# Substitutions in a nanobody designed against an ArsR family regulator

The target was a bacterial ArsR family transcriptional regulator.

Target sequence: MYYLSVMKREEQNMAEERRFEILKALAHPTRVEILEILRRGEECVCRIVPAVAGSQPNTSKHLAILKNAGILSTRQEGTMTFYWVVDTRVYEILDLADQMVKRMERERAA

Starting nanobody (VHH), numbered sequentially along the chain: QVQLVESGGGLVQVGGSLRLSCVVSGSDFSSYNVGWYRQAPGKRREMVADILTDGGTVYAGSVKGRFTISRDNAKKTSYLQMNNVKPEDTGVYYCRLVNHHNYWGQGTQVTVSS

The two are predicted to dock like this:
Amino acid sequence: MYYLSVMKREEQNMAEERRFEILKALAHPTRVEILEILRRGEECVCRIVPAVAGSQPNTSKHLAILKNAGILSTRQEGTMTFYWVVDTRVYEILDLADQMVKRMERERAA
Amino acid sequence: QVQLVESGGGLVQVGGSLRLSCVVSGSDFSSYNVGWYRQAPGKRREMVADILTDGGTVYAGSVKGRFTISRDNAKKTSYLQMNNVKPEDTGVYYCRLVNHHNYWGQGTQVTVSS
């Protein structure tokens, strides 16, 4: 009884930590841009890096952050590295955040 | 060896319906999310719908309310029911298995005639 109760609490804490890690991984404009590129299904690093607009030279580091959070997976194919989103529900999170922002902007204009 | 075979494509009139199938062999189908993607001539491939291992679904905004994705793990098959089709639905439709591995089918053509 007591042992099972402790194990359930530890499992709950680990699940909350993983949820936090997902949200942290999404909280960067470069990583959001990478995810938008990957809506196509998959892309090679050779196309992701030049497509990332403007501001961040560390695209490889951002890809690694998304992979380590479990959002992306990868494969090697010769000299090319491909990335893809494992679970497209990540896009629903981003879309909901966009909806919240659009509502706030409409309320300011009113 | 994992193989994905799409079928059910063809010519369909605007406002009509079509059902695509994707039959999978050589995998533990139930451990993969299944996606349907499409590519029109001269355009980039785009996501249409996903069905996840837990049964959750995700749809592109352009198809919500018109298309329904489903899966039958016993038959290792996914279906895409396309209702009220529009000319912009024309393209090659691909099924995809994804988890930490990523597999694509060869595609089936859907052509919407006006």
């Amino acid at each position: 009884m007591y042992y099972l109760s402790v194990m359930k609490r530890e499992e709950q804490n680990m699940a909350e930590e993983r949820r936090f890690e997902i949200l942290k991984a999404l909280a960067h404009p470069t990583r959001v841009e990478i995810l938008e590129i990957l809506r196509r299904g998959e892309e090679c690093v050779c196309r992701i890096v030049p497509a990332v607009a403007g501001s961040q030279p560390n695209t490889s580091k951002h890809l690694a952050i998304l992979k380590n959070a479990g959002i992306l997976s990868t494969r090697q194919e010769g000299t090319m590295t491909f990335y893809w989103v494992v679970d497209t529900r990540v896009y629903e999170i981003l879309d909901l955040a966009d909806q919240m922002v659009k509502r706030m902007e409409r309320e300011r204009a009113a | 060896q994992v193989q994905l075979v799409e079928s059910g494509g063809g010519l369909v009139q605007v406002g009509g319906s079509l059902r695509l199938s994707c039959v999978v062999s050589g995998s533990d189908f139930s451990s993969y999310n299944v996606g349907w993607y499409r590519q029109a001539p001269g355009k980039r491939r785009e996501m249409v719908a996903d069905i996840l291992t837990d049964g959750g679904t995700v749809y592109a905004g352009s198809v919500k309310g018109r298309f329904t994705i489903s899966r039958d793990n016993a038959k290792k098959t996914s279906y895409l029911q396309m209702n009220n089709v529009k000319p912009e639905d024309t393209g090659v439709y691909y099924c995809r298995l994804v988890n930490h591995h990523n597999y694509w089918g060869q595609g089936t053509q859907v052509t919407v005639s006006s």

All structures and binding effects here are predictions from modelled interfaces, and none was measured.

## D to N at position 50

The first candidate changed D to N at position 50, in CDR2. In the starting design, which served as the parent, D50 hydrogen-bonded to the target's T88 and rested against it.

The predicted effect was strongly negative, and no reliable binding pose emerged. Asparagine is about the size of aspartate but is neutral and swaps an acceptor oxygen for a donor group, so the site may depend on the carboxylate itself.

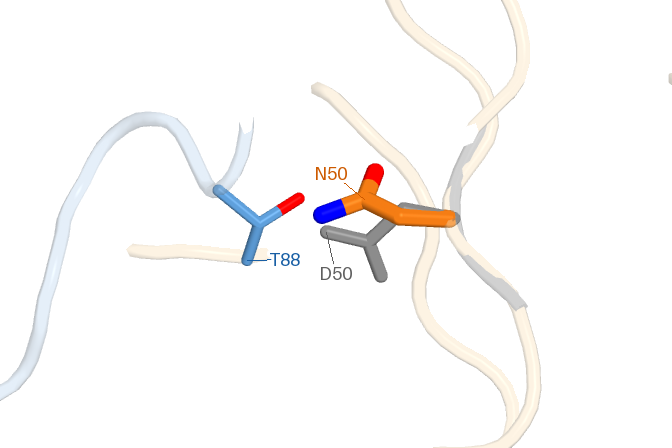
D to N at position 50 by target T88, overlaid on the parent's pose, with the old side chain gray, the new one orange and target residues blue. Only one of the repeated predictions is pictured each time, with dashes for its possible hydrogen bonds; the text follows the consensus of the predictions, so the two can differ.

## V to T at position 98

In CDR3, V98 lay against the target's W84. This candidate replaced it with threonine.

It ranked about level with the parent and was not adopted. T98 formed a hydrogen bond to W84. Threonine keeps valine's branched shape while trading a methyl for a hydroxyl, so the new bond may simply have offset some lost nonpolar contact.

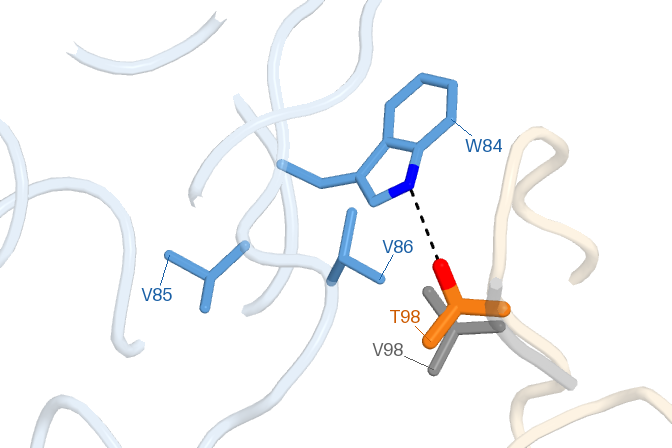
V to T at position 98, with target W84, V85 and V86.

## R to L at position 96

The binder's R96, in CDR3, touched target G41 and hydrogen-bonded to its backbone. Here it became leucine.

This candidate was expected to be a much weaker binder and could not be placed with confidence. Leucine is shorter and has no side-chain donor, which probably left the target's backbone without a partner.

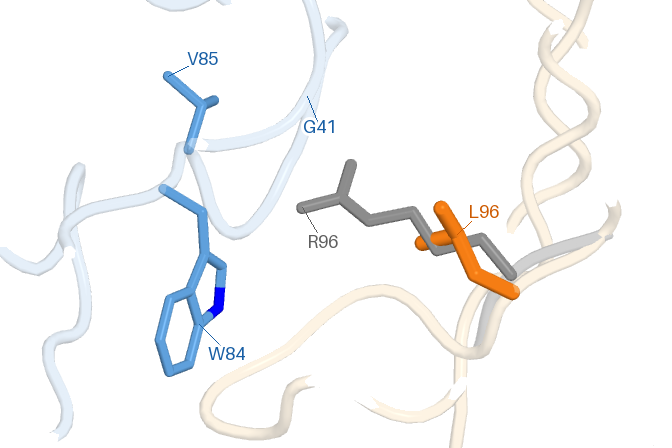
R to L at position 96, overlaid on the parent's pose, with target G41, W84 and V85.

## D to K at position 54 and N to E at position 102

D54, in CDR2, formed a salt bridge with target R89. N102, in CDR3, hydrogen-bonded to target E42 and contacted W84. They became lysine and glutamate, respectively.

The pair ranked far worse, with no dependable pose. Each substitution would put a like charge near a former partner, so either or both could have been responsible.

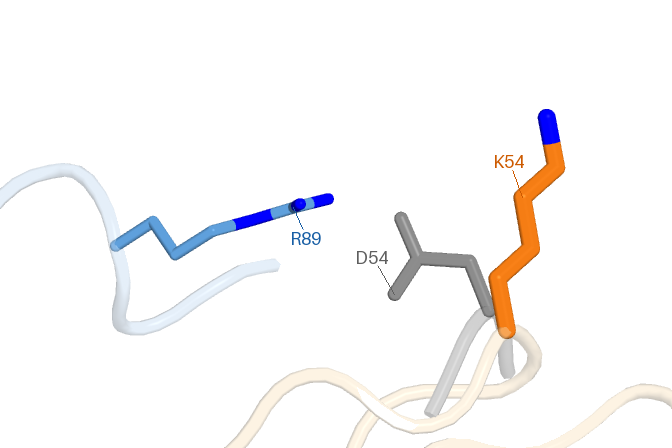
D to K at position 54, overlaid on the parent's pose, with target R89.

## L to I at position 52 and T to S at position 57

Two CDR2 residues changed together: L52, which leaned on target R89, became isoleucine, and T57, which only grazed target E92, became serine.

The result was a large predicted loss and an uncertain pose. Isoleucine branches closer to the backbone than leucine and may have fitted R89 poorly, though the serine could also have altered the loop.

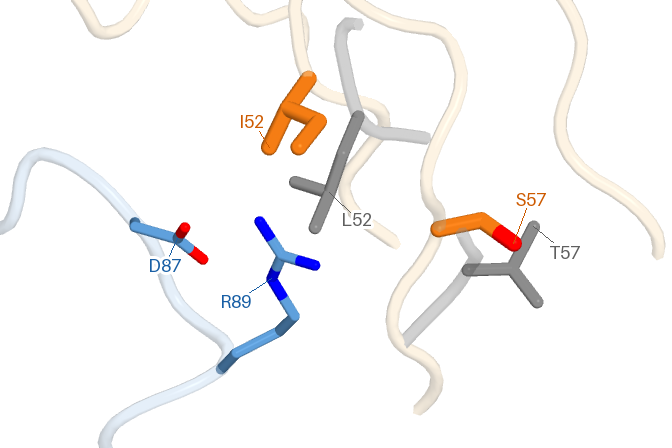
L to I at position 52 and T to S at position 57, with target D87 and R89.

## R to T at position 96 and N to F at position 99

This candidate put threonine in place of R96, the partner of target G41. It also put phenylalanine in place of N99, which made a backbone hydrogen bond with target W84.

The combination was computed to be highly unfavorable, and its placement was unreliable. Threonine was probably too short to reach G41. A backbone bond can survive a side-chain swap, but the bulky ring may have added problems of its own.

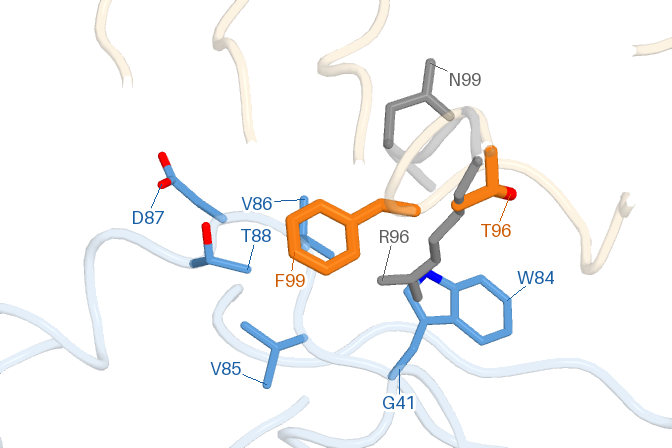
R to T at position 96 and N to F at position 99, overlaid on the parent's pose, with target G41 and W84 to T88.

## V to D at position 98 and H to L at position 100

In CDR3, V98 became aspartate and H100 became leucine. The valine had contacted target W84, and the histidine had made a backbone hydrogen bond with target S73.

This candidate ranked far below the parent and had no convincing pose. Burying a charge against tryptophan would be costly, although the leucine's share could not be separated out.

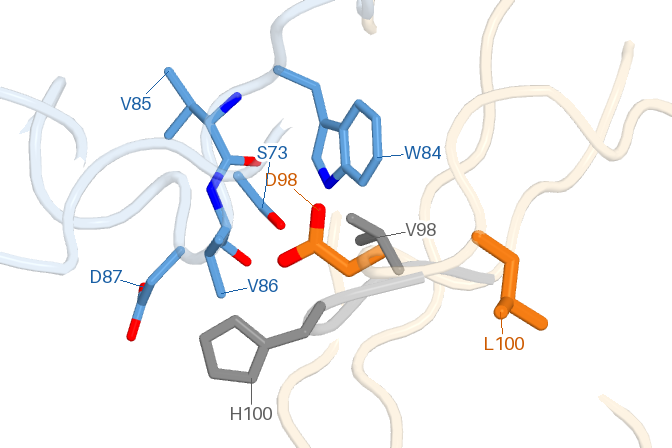
V to D at position 98 and H to L at position 100, overlaid on the parent's pose, with target S73 and W84 to D87.

## N to I at position 33 and L to V at position 52

N33, in CDR1, hydrogen-bonded to the backbone of target V86, while L52 sat against target R89. They were replaced by isoleucine and valine, respectively.

The predicted effect was sharply negative, leaving the pose in doubt. Isoleucine cannot make the side-chain hydrogen bond, and valine has less reach than leucine. Either loss might have been enough.

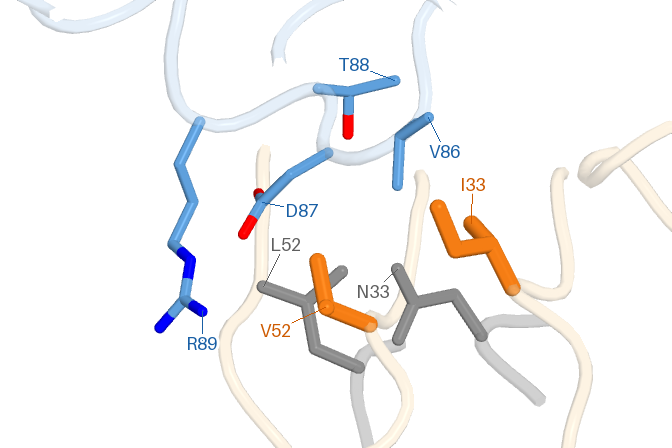
N to I at position 33 and L to V at position 52, with target V86 to R89.

## D to F at position 54

Here the only substitution was phenylalanine for D54, the salt-bridge partner of target R89.

A far weaker binder was predicted, with no trustworthy pose. Aromatic rings can stack on arginine, but that apparently could not replace a small acidic side chain here.

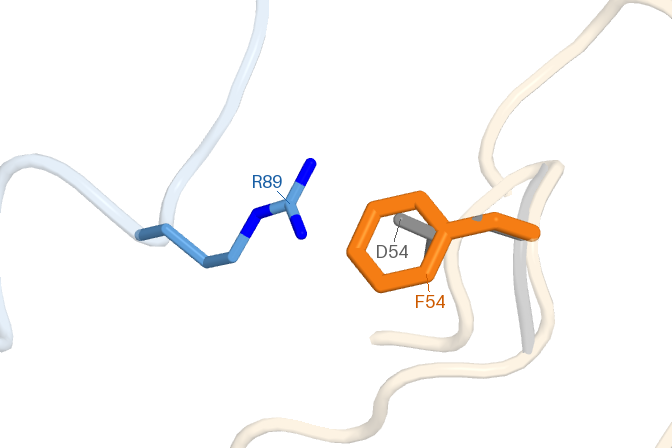
D to F at position 54, overlaid on the parent's pose, with target R89.

## L to F at position 52 and R to N at position 96

The binder's L52, beside target R89, became phenylalanine. Its R96, bonded to the backbone of target G41, became asparagine.

Together they ranked much worse, and the complex could not be modelled confidently. Asparagine can donate hydrogen bonds but lacks arginine's length and charge, while phenylalanine may have crowded R89.

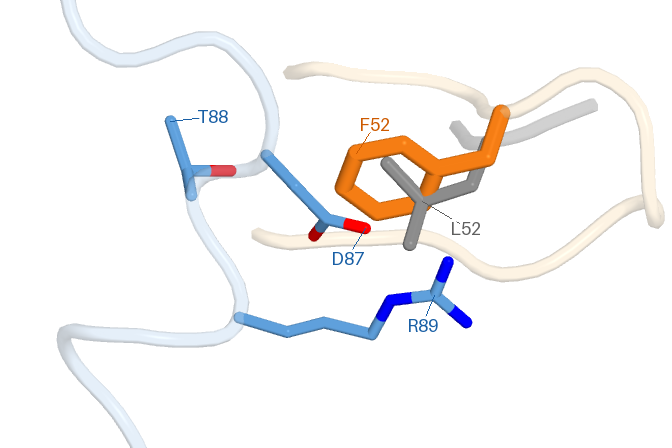
L to F at position 52, with target D87, T88 and R89.

## R to I at position 96

This candidate exchanged R96 alone for isoleucine, at the contact with target G41.

It produced a large predicted loss and no settled pose. All four replacements at this position had fared badly, two of them in isolation, suggesting a need for arginine's long, hydrogen-bonding side chain.

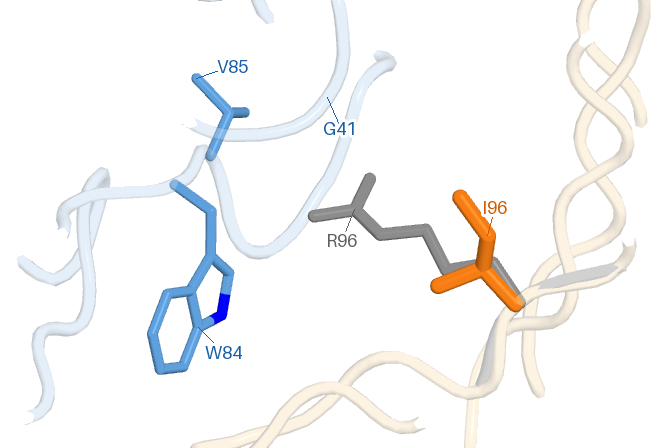
R to I at position 96, overlaid on the parent's pose, with target G41, W84 and V85.

## D to E at position 54

Glutamate replaced D54, keeping the negative charge opposite target R89 and adding one methylene.

The substitution was computed to be very unfavorable, with no credible pose. Charge alone was evidently insufficient. Aspartate's exact reach, or its influence on the shape of CDR2, probably mattered too.

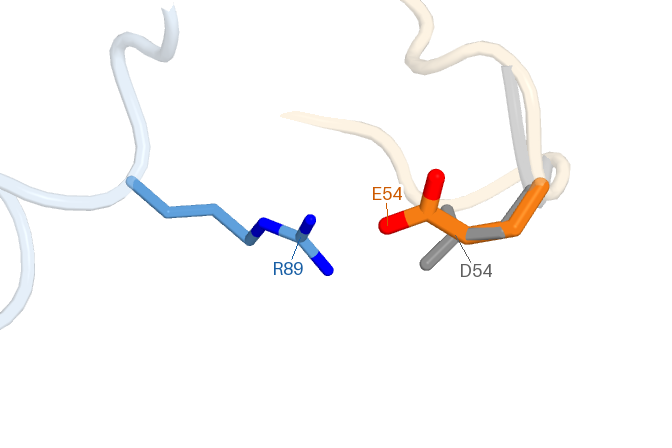
D to E at position 54, overlaid on the parent's pose, with target R89.

## G to H at position 56

G56, in CDR2, had no consistent contact with the target. This candidate changed it to histidine.

The predicted effect was positive, and the candidate became the new parent. H56 lay against target E92 and hydrogen-bonded to it. The ring probably helped by giving that helical glutamate a partner without removing an existing contact.

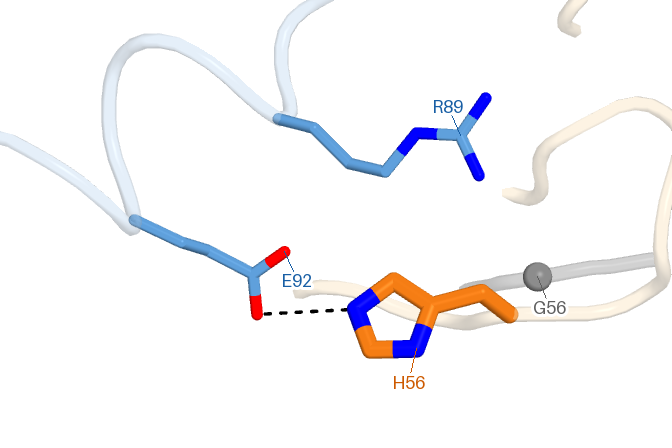
G to H at position 56, with target R89 and E92.

## V to T at position 98, with H56 present

Threonine again replaced V98, the residue against target W84, now in the parent carrying H56.

This time the candidate ranked better, and T98 was carried forward. It hydrogen-bonded to W84 as before. Elsewhere, the binder's framework M47 gained a backbone-to-backbone hydrogen bond with target R39 and contact with T88, and H56 came to rest on target R89. The nanobody may have settled more snugly overall, though the contacts did not establish why the same substitution behaved differently in this parent.

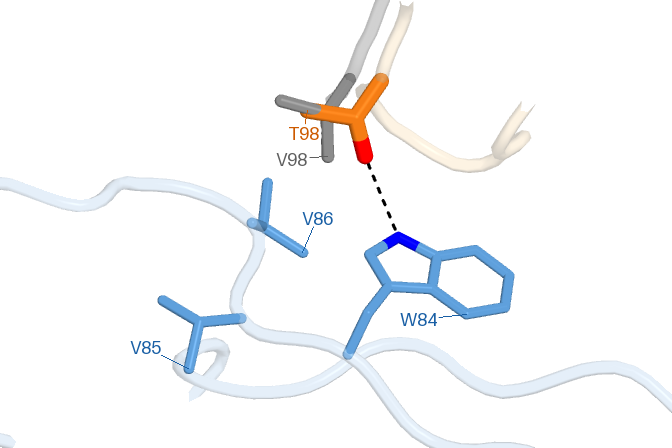
V to T at position 98, with target W84, V85 and V86.

## D to R at position 54

In the updated parent, arginine took the place of D54, which paired with target R89.

The candidate was expected to bind far more weakly and lacked a reliable pose. Repulsion between arginines was plausible, but the neutral and acidic replacements had also lost heavily. The likelier common cause was the loss of aspartate's particular fit.

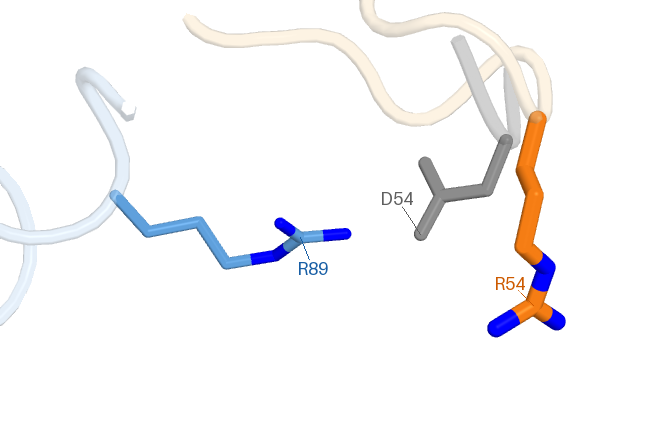
D to R at position 54, overlaid on the parent's pose, with target R89.

## H to E at position 101 and N to L at position 102

In CDR3, H101 became glutamate and N102 became leucine. The histidine had only brushed target W84, while the asparagine contacted W84 and hydrogen-bonded to target E42.

The pair gave a predicted gain, and both entered the parent. E101 remained marginal to W84, and L102 nestled against E42 and W84 without the old hydrogen bond. The binder's R96 added a bond to the backbone of target V85, T98 gained packing against W84, and N99 lost its backbone bond to W84. Better nonpolar coverage of the tryptophan may explain the gain, but neither substitution was tested alone.

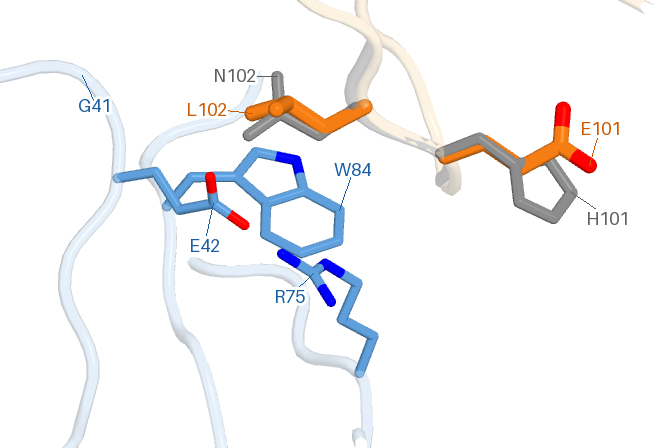
H to E at position 101 and N to L at position 102, with target G41, E42, R75 and W84.

## E to Y at position 101

The binder's E101, which made only glancing contact with target W84, became tyrosine.

This ranked far worse and gave no confident placement. So slight a contact did not explain so large an effect. The tyrosine may have changed how CDR3 folded.

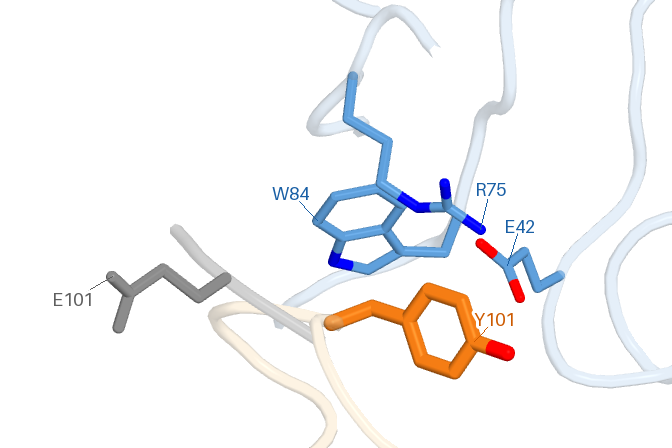
E to Y at position 101, overlaid on the parent's pose, with target E42, R75 and W84.

## L to E at position 52

Glutamate replaced L52, which lay along target R89.

The substitution was computed to be strongly unfavorable, and the pose was unresolved. Although an acid could in principle pair with R89, this one would have joined the binder's nearby D50 and D54. Given the earlier losses involving isoleucine, valine and phenylalanine, the site may favor both leucine's shape and its nonpolar character.

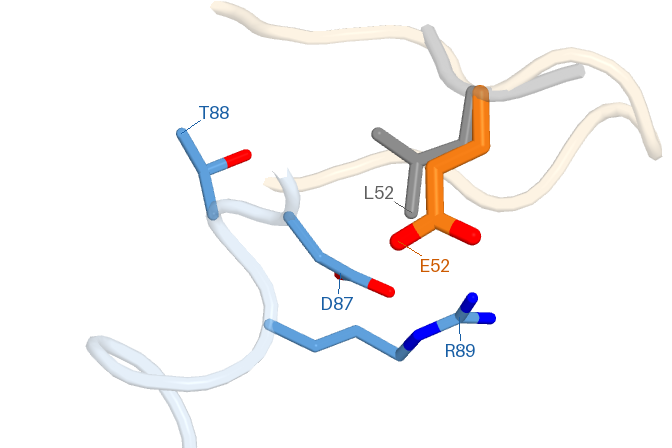
L to E at position 52, overlaid on the parent's pose, with target D87, T88 and R89.

## L to P at position 102

L102, which contacted target E42 and W84, was changed to proline.

The candidate was expected to be a weaker binder, so the parent stayed. P102 still touched both residues, but three hydrogen bonds disappeared: binder R45 to the target's E42 backbone, R96 to its V85 backbone, and T98 to its W84. Proline's rigid backbone probably shifted CDR3 and the surrounding contacts.

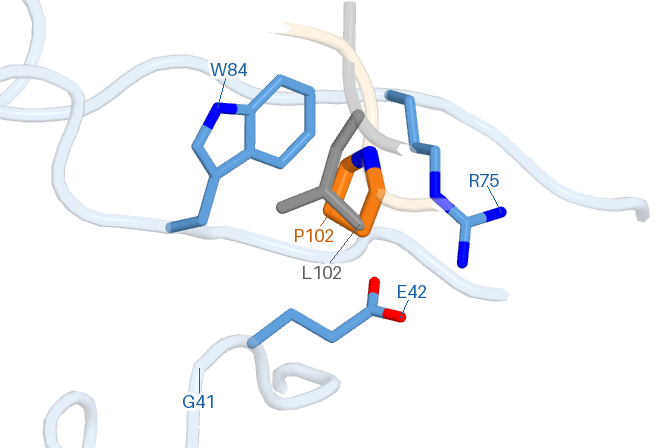
L to P at position 102, with target G41, E42, R75 and W84.

## The resulting design

The best design carried four substitutions: G to H at position 56, V to T at position 98, H to E at position 101 and N to L at position 102. It ranked far better than the start, and its interface was predicted with confidence.

Final sequence: QVQLVESGGGLVQVGGSLRLSCVVSGSDFSSYNVGWYRQAPGKRREMVADILTDGHTVYAGSVKGRFTISRDNAKKTSYLQMNNVKPEDTGVYYCRLTNHELYWGQGTQVTVSS

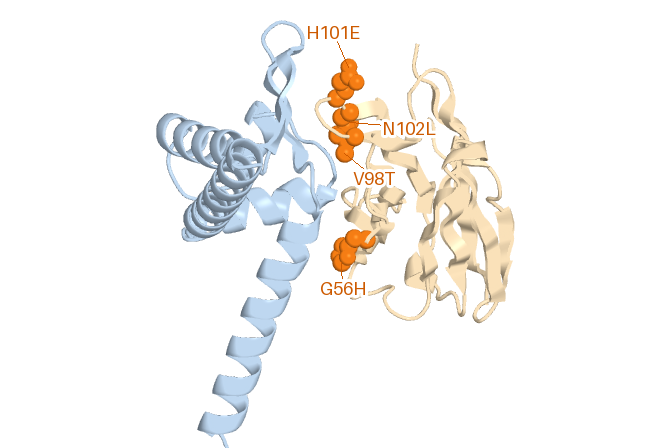
The final complex, with the target pale blue, the binder pale orange and the substituted side chains as orange spheres.

## What this target wants from a binder

Along the target's T88, R89 and E92, the predictions favored a closely fitted CDR2: aspartates at 50 and 54, leucine at 52 and histidine at 56, with V58 packed alongside. Around target G41, E42 and W84, they favored a long donor, arginine, at 96 and a small polar threonine at 98, the latter once H56 was present. Leucine at 102 was favored together with glutamate at 101.

The binder's N33 bonded to the target's V86 backbone, and framework residues Y37, R44, R45, M47 and W104 covered target R39 to E42. The framework positions were never varied, so their preferences remain unknown.

The predictions argued against replacing D50 or D54 even with close relatives, shortening R96, or placing glutamate at 52, tyrosine at 101 or proline at 102. They favored keeping the existing salt bridge and the bonds from R96 to the target's backbone, then adding contacts around them.